Side-chain swaps in a minibinder for a cyanobacterial response regulator

The target is a response regulator receiver protein from Cyanophyceae.

Target sequence: MNRIAIVDDNEAWCFALALRLQQLGYVVSSFTQPQNFLPQMDRFDVVLVDFSMPTPVYQGDMDGPEVISRVRQQLETPPILILISSFFAPDSLDQATELFPEADAVLSKQTESTELLAQIQQLLMRRI

Starting binder sequence: MSEEEKKKEEQEKEKKRLKAVFELFMIIAGKHGAKEKQKEVKEVFSKATPENYKEIFEILYEMMRKFMKEQKEKERRNQ

Co-folded model of the target and the binder:
Amino acid sequence: MNRIAIVDDNEAWCFALALRLQQLGYVVSSFTQPQNFLPQMDRFDVVLVDFSMPTPVYQGDMDGPEVISRVRQQLETPPILILISSFFAPDSLDQATELFPEADAVLSKQTESTELLAQIQQLLMRRI
Amino acid sequence: MSEEEKKKEEQEKEKKRLKAVFELFMIIAGKHGAKEKQKEVKEVFSKATPENYKEIFEILYEMMRKFMKEQKEKERRNQ
């Protein structure tokens, strides 16, 4: 279990996280538009999806929960699906988890980066 | 399970989701200093009854989603 997709429009954040995950031995692909991720969804073991992404009108309205729902509907064996957002504080994750039961986990971008990596690794180890 | 127990169980599930979106939205709006938005959220939530939990949930969820997109757009413009 070593192929990770990051679906998030923040290029700098994606690059920094991908570099950290690559140093841990993962193969990471970043997608700033969910429309570019969806045709390739079957190539990944883990998908980290940002909640709010800009969507031009002609591409439809697609937030992180919608991406997660589509992956579960289309794949018989879906990857680990993680919803993440800068709007979720660590003390509000219980409410977010209740709202998004299709996500395997809900994480906060407000979490310090070393702790966030540890949380991601813990989720990957549980799948074994 | 009787039909009455199933209806009550479904209403409680809907209430739990509604409470979750209300609390989450209030926290997000509060951290962005959006007091007028918090008043709107409270007013919509105050109209909830067991017969309309799902409808009120959908209203609050869409309000929250739009608010988050607006705040993200403001942050992009300020960079």

None of these binders has been made or assayed, so every structure and binding effect is a prediction.

1. Problem: Binder I28, on helix 1, rests against target F87. What does I28F do to the starting design, the first parent? Solution: The predicted loss is large, and the parent stays. F28 still meets target F87, but binder H32 and Q71 lose their contacts with it, suggesting that the bulkier ring disturbs the packing nearby.

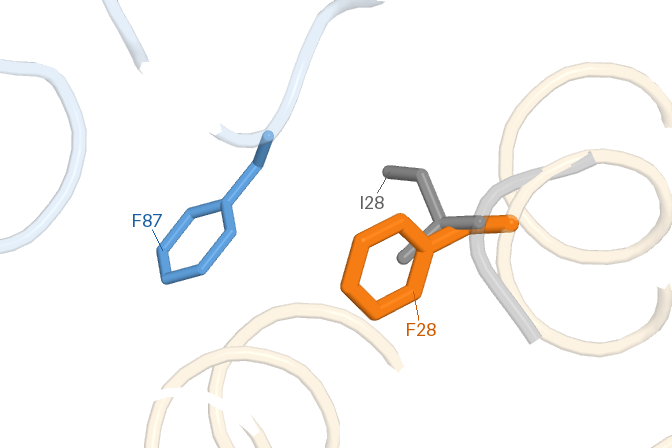
I28F beside target F87, with the old side chain gray, the new one orange and target residues blue. These views use one predicted model apiece and draw its polar contacts as dashes; the discussion ignores those that don't recur across predictions.

2. Problem: Binder F57, on helix 3, lies against target L99. How does F57M fare? Solution: The swap is predicted to be harmless but no help, so it is not kept. M57 has no lasting contact with the target, which suggests that the ring's contact contributes little.

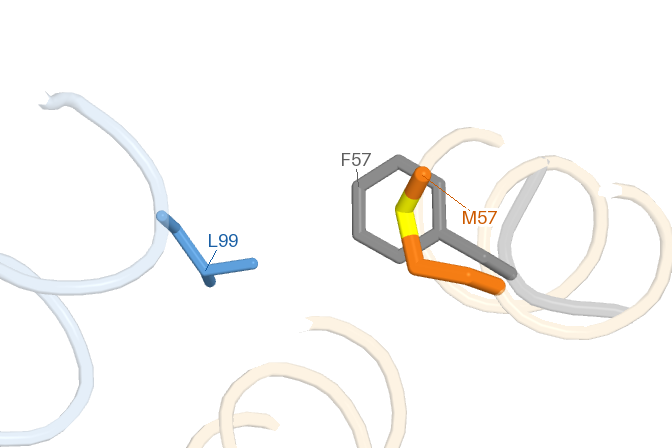
F57M with target L99.

3. Problem: Binder Y61 touches target F51 and F100, while binder R65 touches F51 and forms a salt bridge with target D61. What follows from Y61D/R65Q? Solution: The variant is far less likely to bind, by the model, and is dropped. It cannot be placed reliably on the target. Lost aromatic packing and a lost positive charge near target acids are both plausible causes.

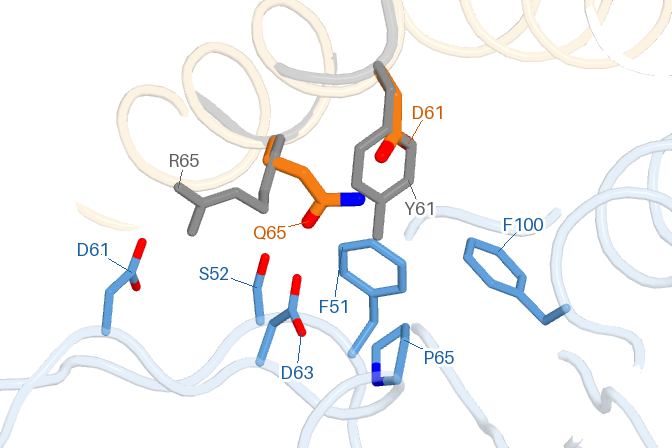
Y61D/R65Q overlaid on the parent's pose, near target F51, D61, D63 and F100.

4. Problem: Binder E23 hydrogen-bonds to target Q95, and binder I28 contacts target F87. What is the effect of E23Y/I28V? Solution: The modelled interaction gets much weaker, and the parent stands. No dependable binding arrangement emerges. Tyrosine may be too bulky or valine too short, but the pair does not separate these possibilities.

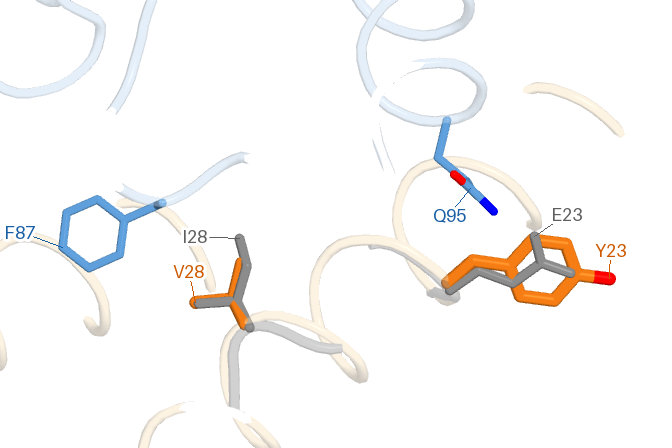
E23Y/I28V overlaid on the parent's pose, with target F87 and Q95.

5. Problem: Binder M68 sits against target F51 and F87, whereas binder R76, further along helix 3, has no regular partner. How does M68K/R76Q compare? Solution: A large predicted loss rules the pair out. The binder's placement becomes uncertain. A lysine charge against two aromatic rings is the likelier cause, although neither swap is tried alone.

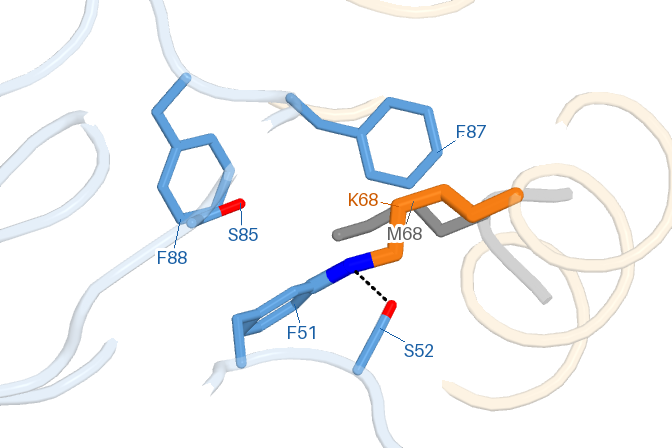
M68K among target F51, F87 and F88.

6. Problem: Binder E23 hydrogen-bonds to target Q95, and binder K69, on helix 3, pairs with the charge of target D61. What does E23N/K69H change? Solution: The modelled interaction holds about level, and the parent is retained. N23 leans on target Q95, H69 only grazes target S52, and binder R65 gains contact with target D63. The two polar links may be dispensable, or the new contacts may compensate.

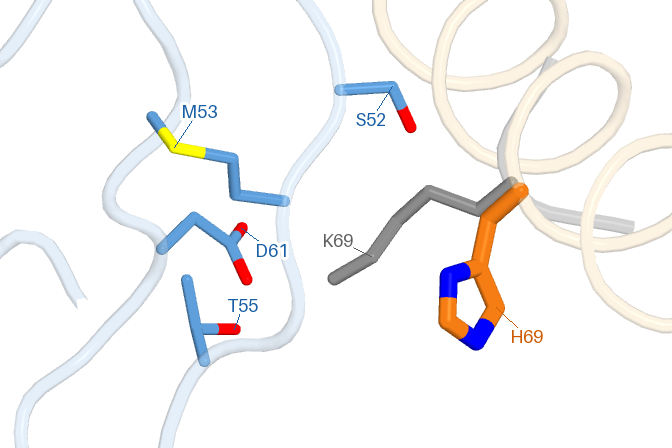
K69H near target S52, M53, T55 and D61.

7. Problem: Binder M68 contacts the rings of target F51 and F87. What happens with M68I? Solution: The design is more likely to bind, by the model, and becomes the parent. I68 touches the same two rings, so the contacts alone do not explain the gain. A branched, less flexible side chain may fit them at a lower cost in lost motion.

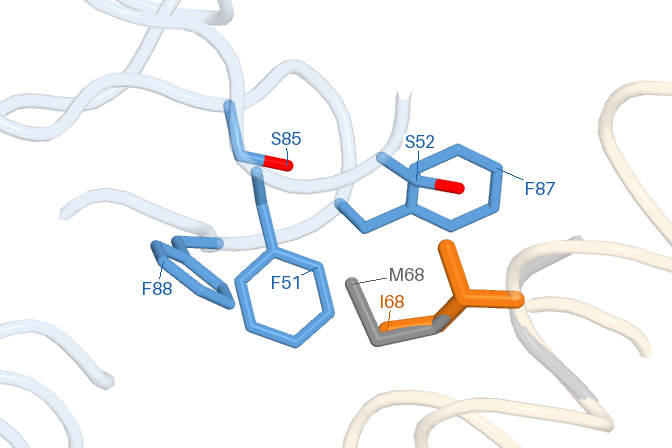
M68I with target F51, F87 and F88.

8. Problem: Binder A20, on helix 1, nestles against target Q95, E98 and L99; binder K69 touches target P54 and forms a salt bridge with D61. How does A20G/K69N fare? Solution: The pair is predicted to be harmful and is discarded. G20 merely brushes target L99, while N69 keeps target P54 and hydrogen-bonds to S52. Some packing appears elsewhere, but binder E23 loses its bond to target Q95. Glycine may cost both packing and helix stability, though the missing salt bridge could also matter.

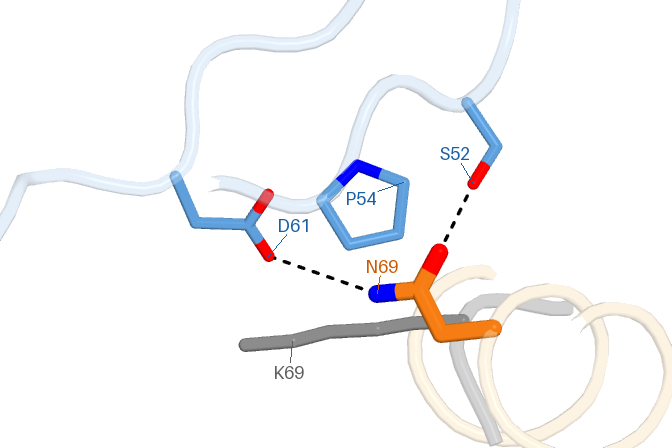
K69N with target S52, P54 and D61.

9. Problem: Binder I68 lies against target F51 and F87. What does I68H do? Solution: The modelled interaction weakens sharply, so isoleucine stays. H68 keeps target F87 but loses F51, binder H32 also lets go of F87, and contacts around target Q95 rearrange. A polar ring probably suits this hydrophobic patch less well than isoleucine or methionine.

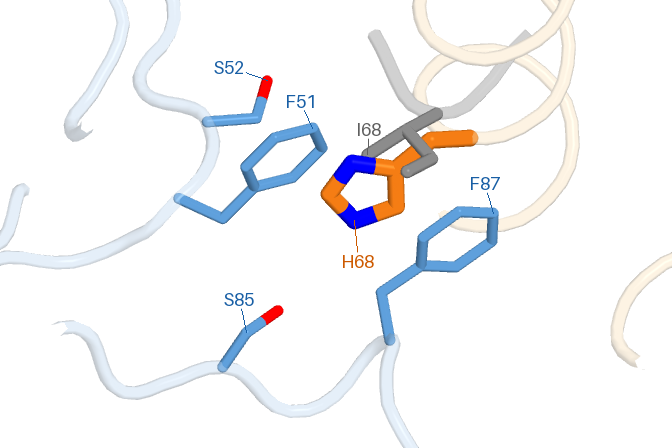
I68H beside target F51, S52, S85 and F87.

10. Problem: Binder L24, on helix 1, contacts target F88 and A96. Binder K72, on helix 3, forms salt bridges with target D9 and D50, bonds to the S52 backbone and touches F87. What comes of L24F/K72E? Solution: The predicted loss is large, and neither swap is kept. The model finds no trustworthy placement. Glutamate would be expected to repel the two aspartates, and phenylalanine may crowd its site as well.

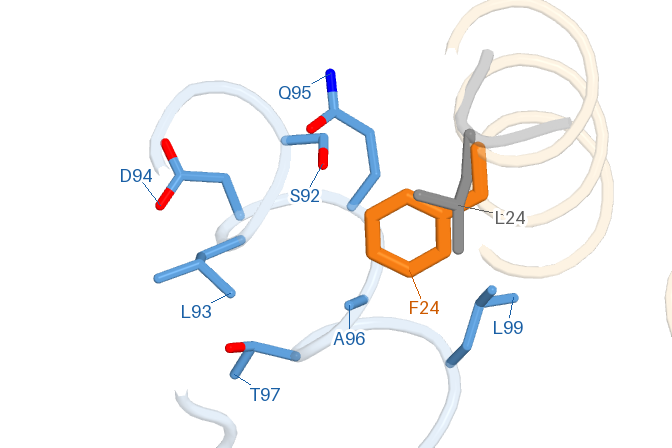
L24F overlaid on the parent's pose, near target S92, Q95, A96 and L99.

11. Problem: Binder I68 meets target F51 and F87, and binder K69 touches target P54 and pairs with D61. How does I68E/K69E compare? Solution: By the model, this variant is much less likely to bind, and the parent remains. Its position on the target is unresolved. One carboxylate would face aromatic rings and the other an aspartate, so either could be responsible.

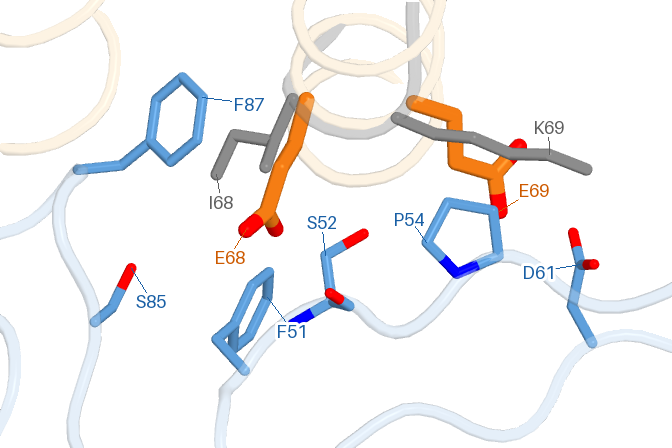
I68E/K69E overlaid on the parent's pose, with target F51, P54, D61 and F87.

12. Problem: Binder I27, on helix 1, touches target S92, and binder F57 touches target L99. What is the effect of I27K/F57L? Solution: A predicted gain makes this the new parent. K27 hydrogen-bonds to the backbone of target D91, while L57 only skims target L99 and binder A20 loses it. Binder I28, K31 and Y61 pick up target F88, Q110 and F51, respectively. Lysine may suit this polar edge, but neither swap can be credited alone.

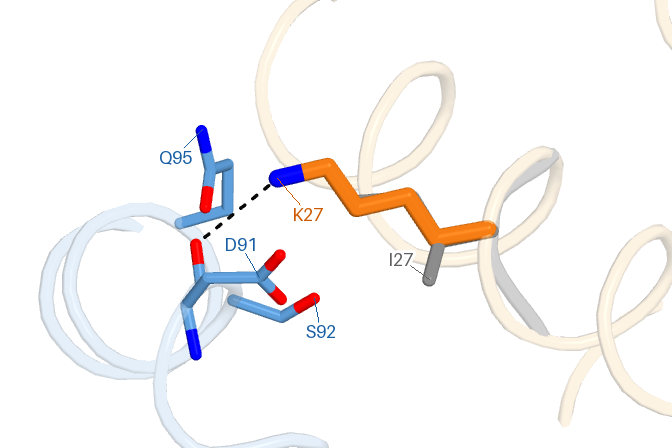
I27K with target D91, S92 and Q95.

13. Problem: Binder L24 rests on target F88 and A96, and binder I28 on target F87 and F88. What follows from L24F/I28M? Solution: The pair is predicted to be very harmful and is set aside. F24 adds target S92 and L99, but M28 scarcely reaches F87. Helix 3 gains contacts, while binder R17 and A20 lose theirs with the target's Q95 to L99 stretch. The swaps may shift how the binder sits, so new contacts need not mean a better fit.

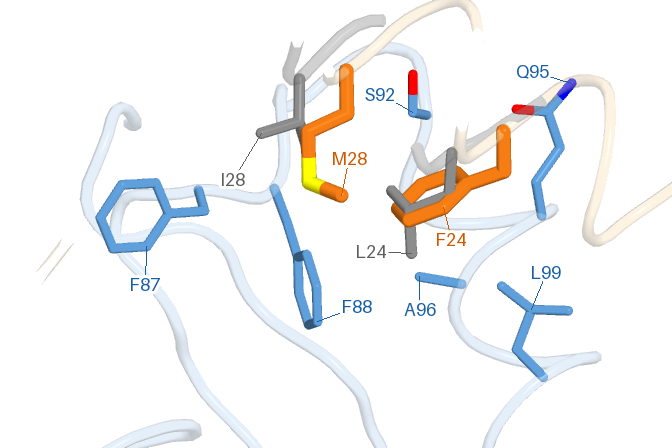
L24F/I28M among target F87, F88, S92, A96 and L99.

14. Problem: Binder L24 sits against target F88 and A96. What does L24K do? Solution: The modelled interaction gets far weaker, and leucine is retained. No reliable complex is predicted, probably because lysine brings a charge into a nonpolar site where it would be costly to bury.

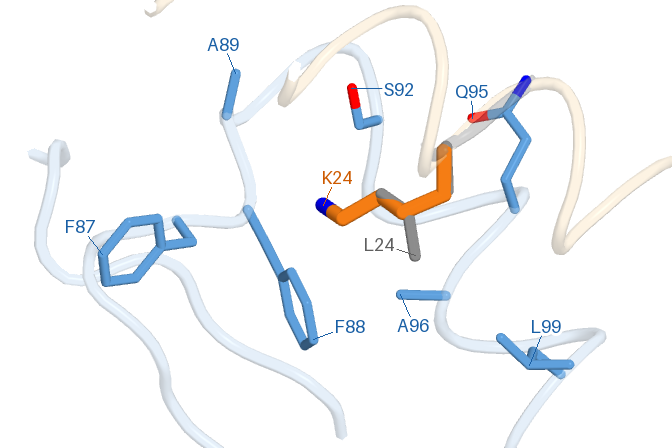
L24K overlaid on the parent's pose, near target F88, A96 and L99.

15. Problem: Binder R65 now lies against target F51 and D63, forming a salt bridge with the latter. How does R65Y fare? Solution: The result is a predicted loss, so arginine stays. Y65 touches target F51, S52 and D63 without the salt bridge, and binder K69 loses target P54. Aromatic packing apparently cannot replace the charge pair.

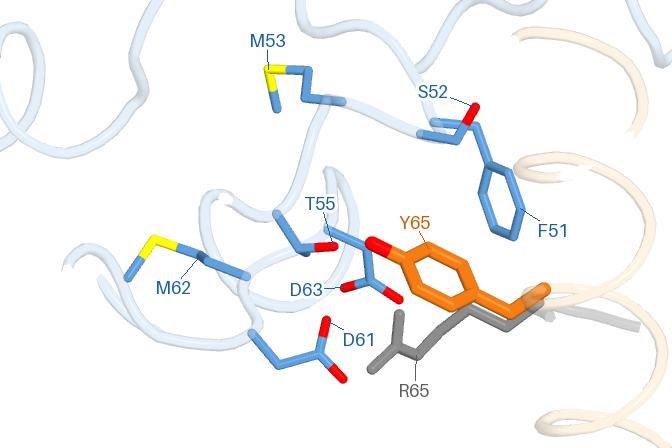
R65Y with target F51, S52 and D63.

16. Problem: On helix 1, binder V21 contacts target L99, and binder K31 hydrogen-bonds to target Q110. What happens with V21A/K31D? Solution: The modelled interaction gets stronger, and both swaps enter the parent. A21 still meets target L99, D31 just brushes target A89, and binder K27 loses its bond to target D91. These contacts do not explain the gain or show which swap supplies it.

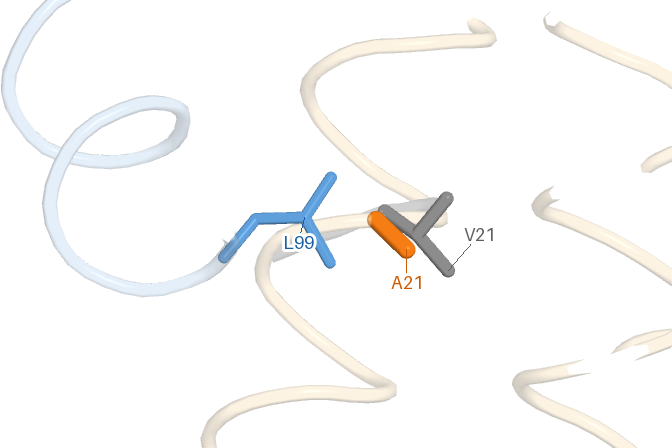
V21A beside target L99.

17. Problem: Binder R65 touches target F51 and forms a salt bridge with D63. What does R65E change? Solution: The swap is predicted to be severely harmful and is rejected. The binder has no convincing placement. Glutamate probably repels target D61 and D63, which would fit a larger loss than with neutral tyrosine.

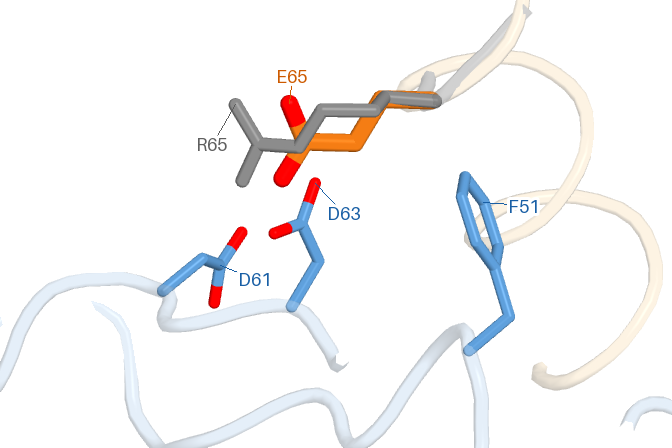
R65E overlaid on the parent's pose, with target F51, D61 and D63.

18. Problem: Binder R17, on helix 1, hydrogen-bonds to the backbone of target L99, and binder I28 contacts target F87 and F88. How does R17A/I28L compare? Solution: The variant is less likely to bind, by the model, and is not kept. A17 makes only glancing contact with target E98 and L99, and L28 keeps target F87 but loses F88. Either the missing hydrogen bond or the altered branching could account for the loss.

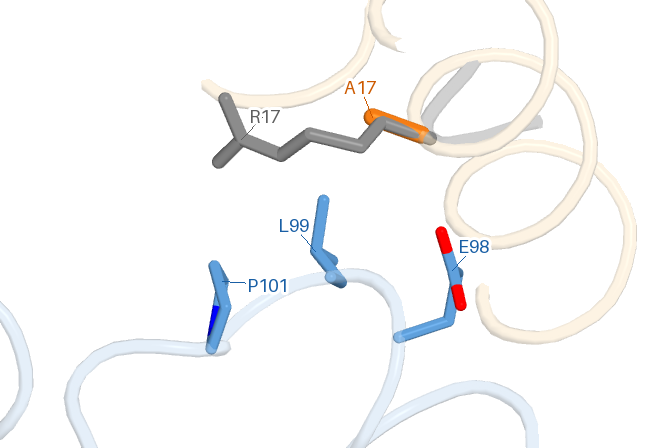
R17A near target E98, L99 and P101.

19. Problem: Binder K69 touches target P54 and forms a salt bridge with D61, while binder E73, a helical turn away, hardly reaches P54. What comes of K69S/E73R? Solution: Predicted binding is essentially unchanged, and the parent stays. S69 hydrogen-bonds to target D61. R73 rests on target P54, bonds to the T55 backbone and pairs with D61, while binder R76 bonds to the P54 backbone. The salt bridge seems to move along the helix with no net benefit.

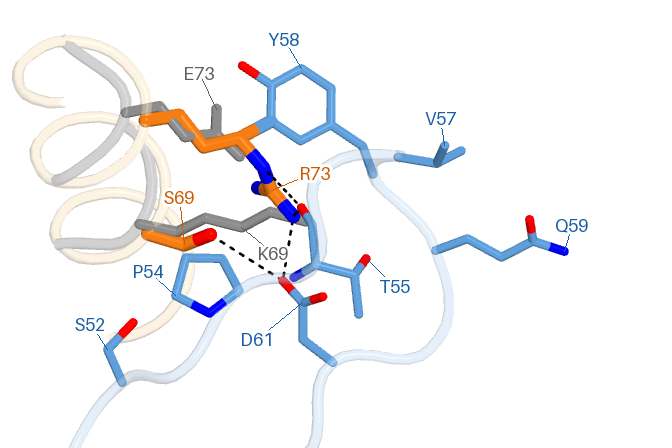
K69S/E73R with target P54, T55 and D61.

The best design comes from round 16 and carries V21A/I27K/K31D/F57L/M68I. By the model, it is far more likely to bind than the starting design, and its interface is predicted with confidence.

Final binder sequence: MSEEEKKKEEQEKEKKRLKAAFELFMKIAGDHGAKEKQKEVKEVFSKATPENYKEILEILYEMMRKFIKEQKEKERRNQ

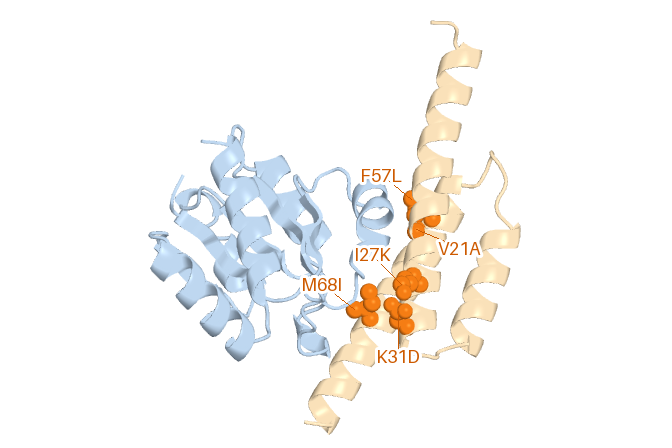
The whole final complex, with the target pale blue, the binder pale orange and side chains that differ from the start as orange spheres.

The predictions favor a binder that covers target F51, F87, F88 and A96 with well-fitted aliphatic side chains: leucine at binder position 24 and isoleucine at 28 and 68. Binder Y61 extends this core to target F51 and F100, while binder R17, A20 and A21 meet the target helix around Q95, E98 and L99. Beside the core, the predictions favor positive charge, with binder R65 facing target D63 and binder K72 facing target D9 and D50. The evidence for binder positions 17, 20, 21, 61 and 72 comes only from paired swaps.

Binder position 57 is more forgiving, and 23 and 69 accept some polar replacements. Binder K27 and D31 arrive in helpful pairs but make no steady contact in the final model. The predictions argue against charged or polar side chains at binder positions 24 and 68, a bulky ring at 28 and possibly at 24, and acidic residues at 65 or, less certainly, at 61, 69 and 72, where they would face the target's aspartates.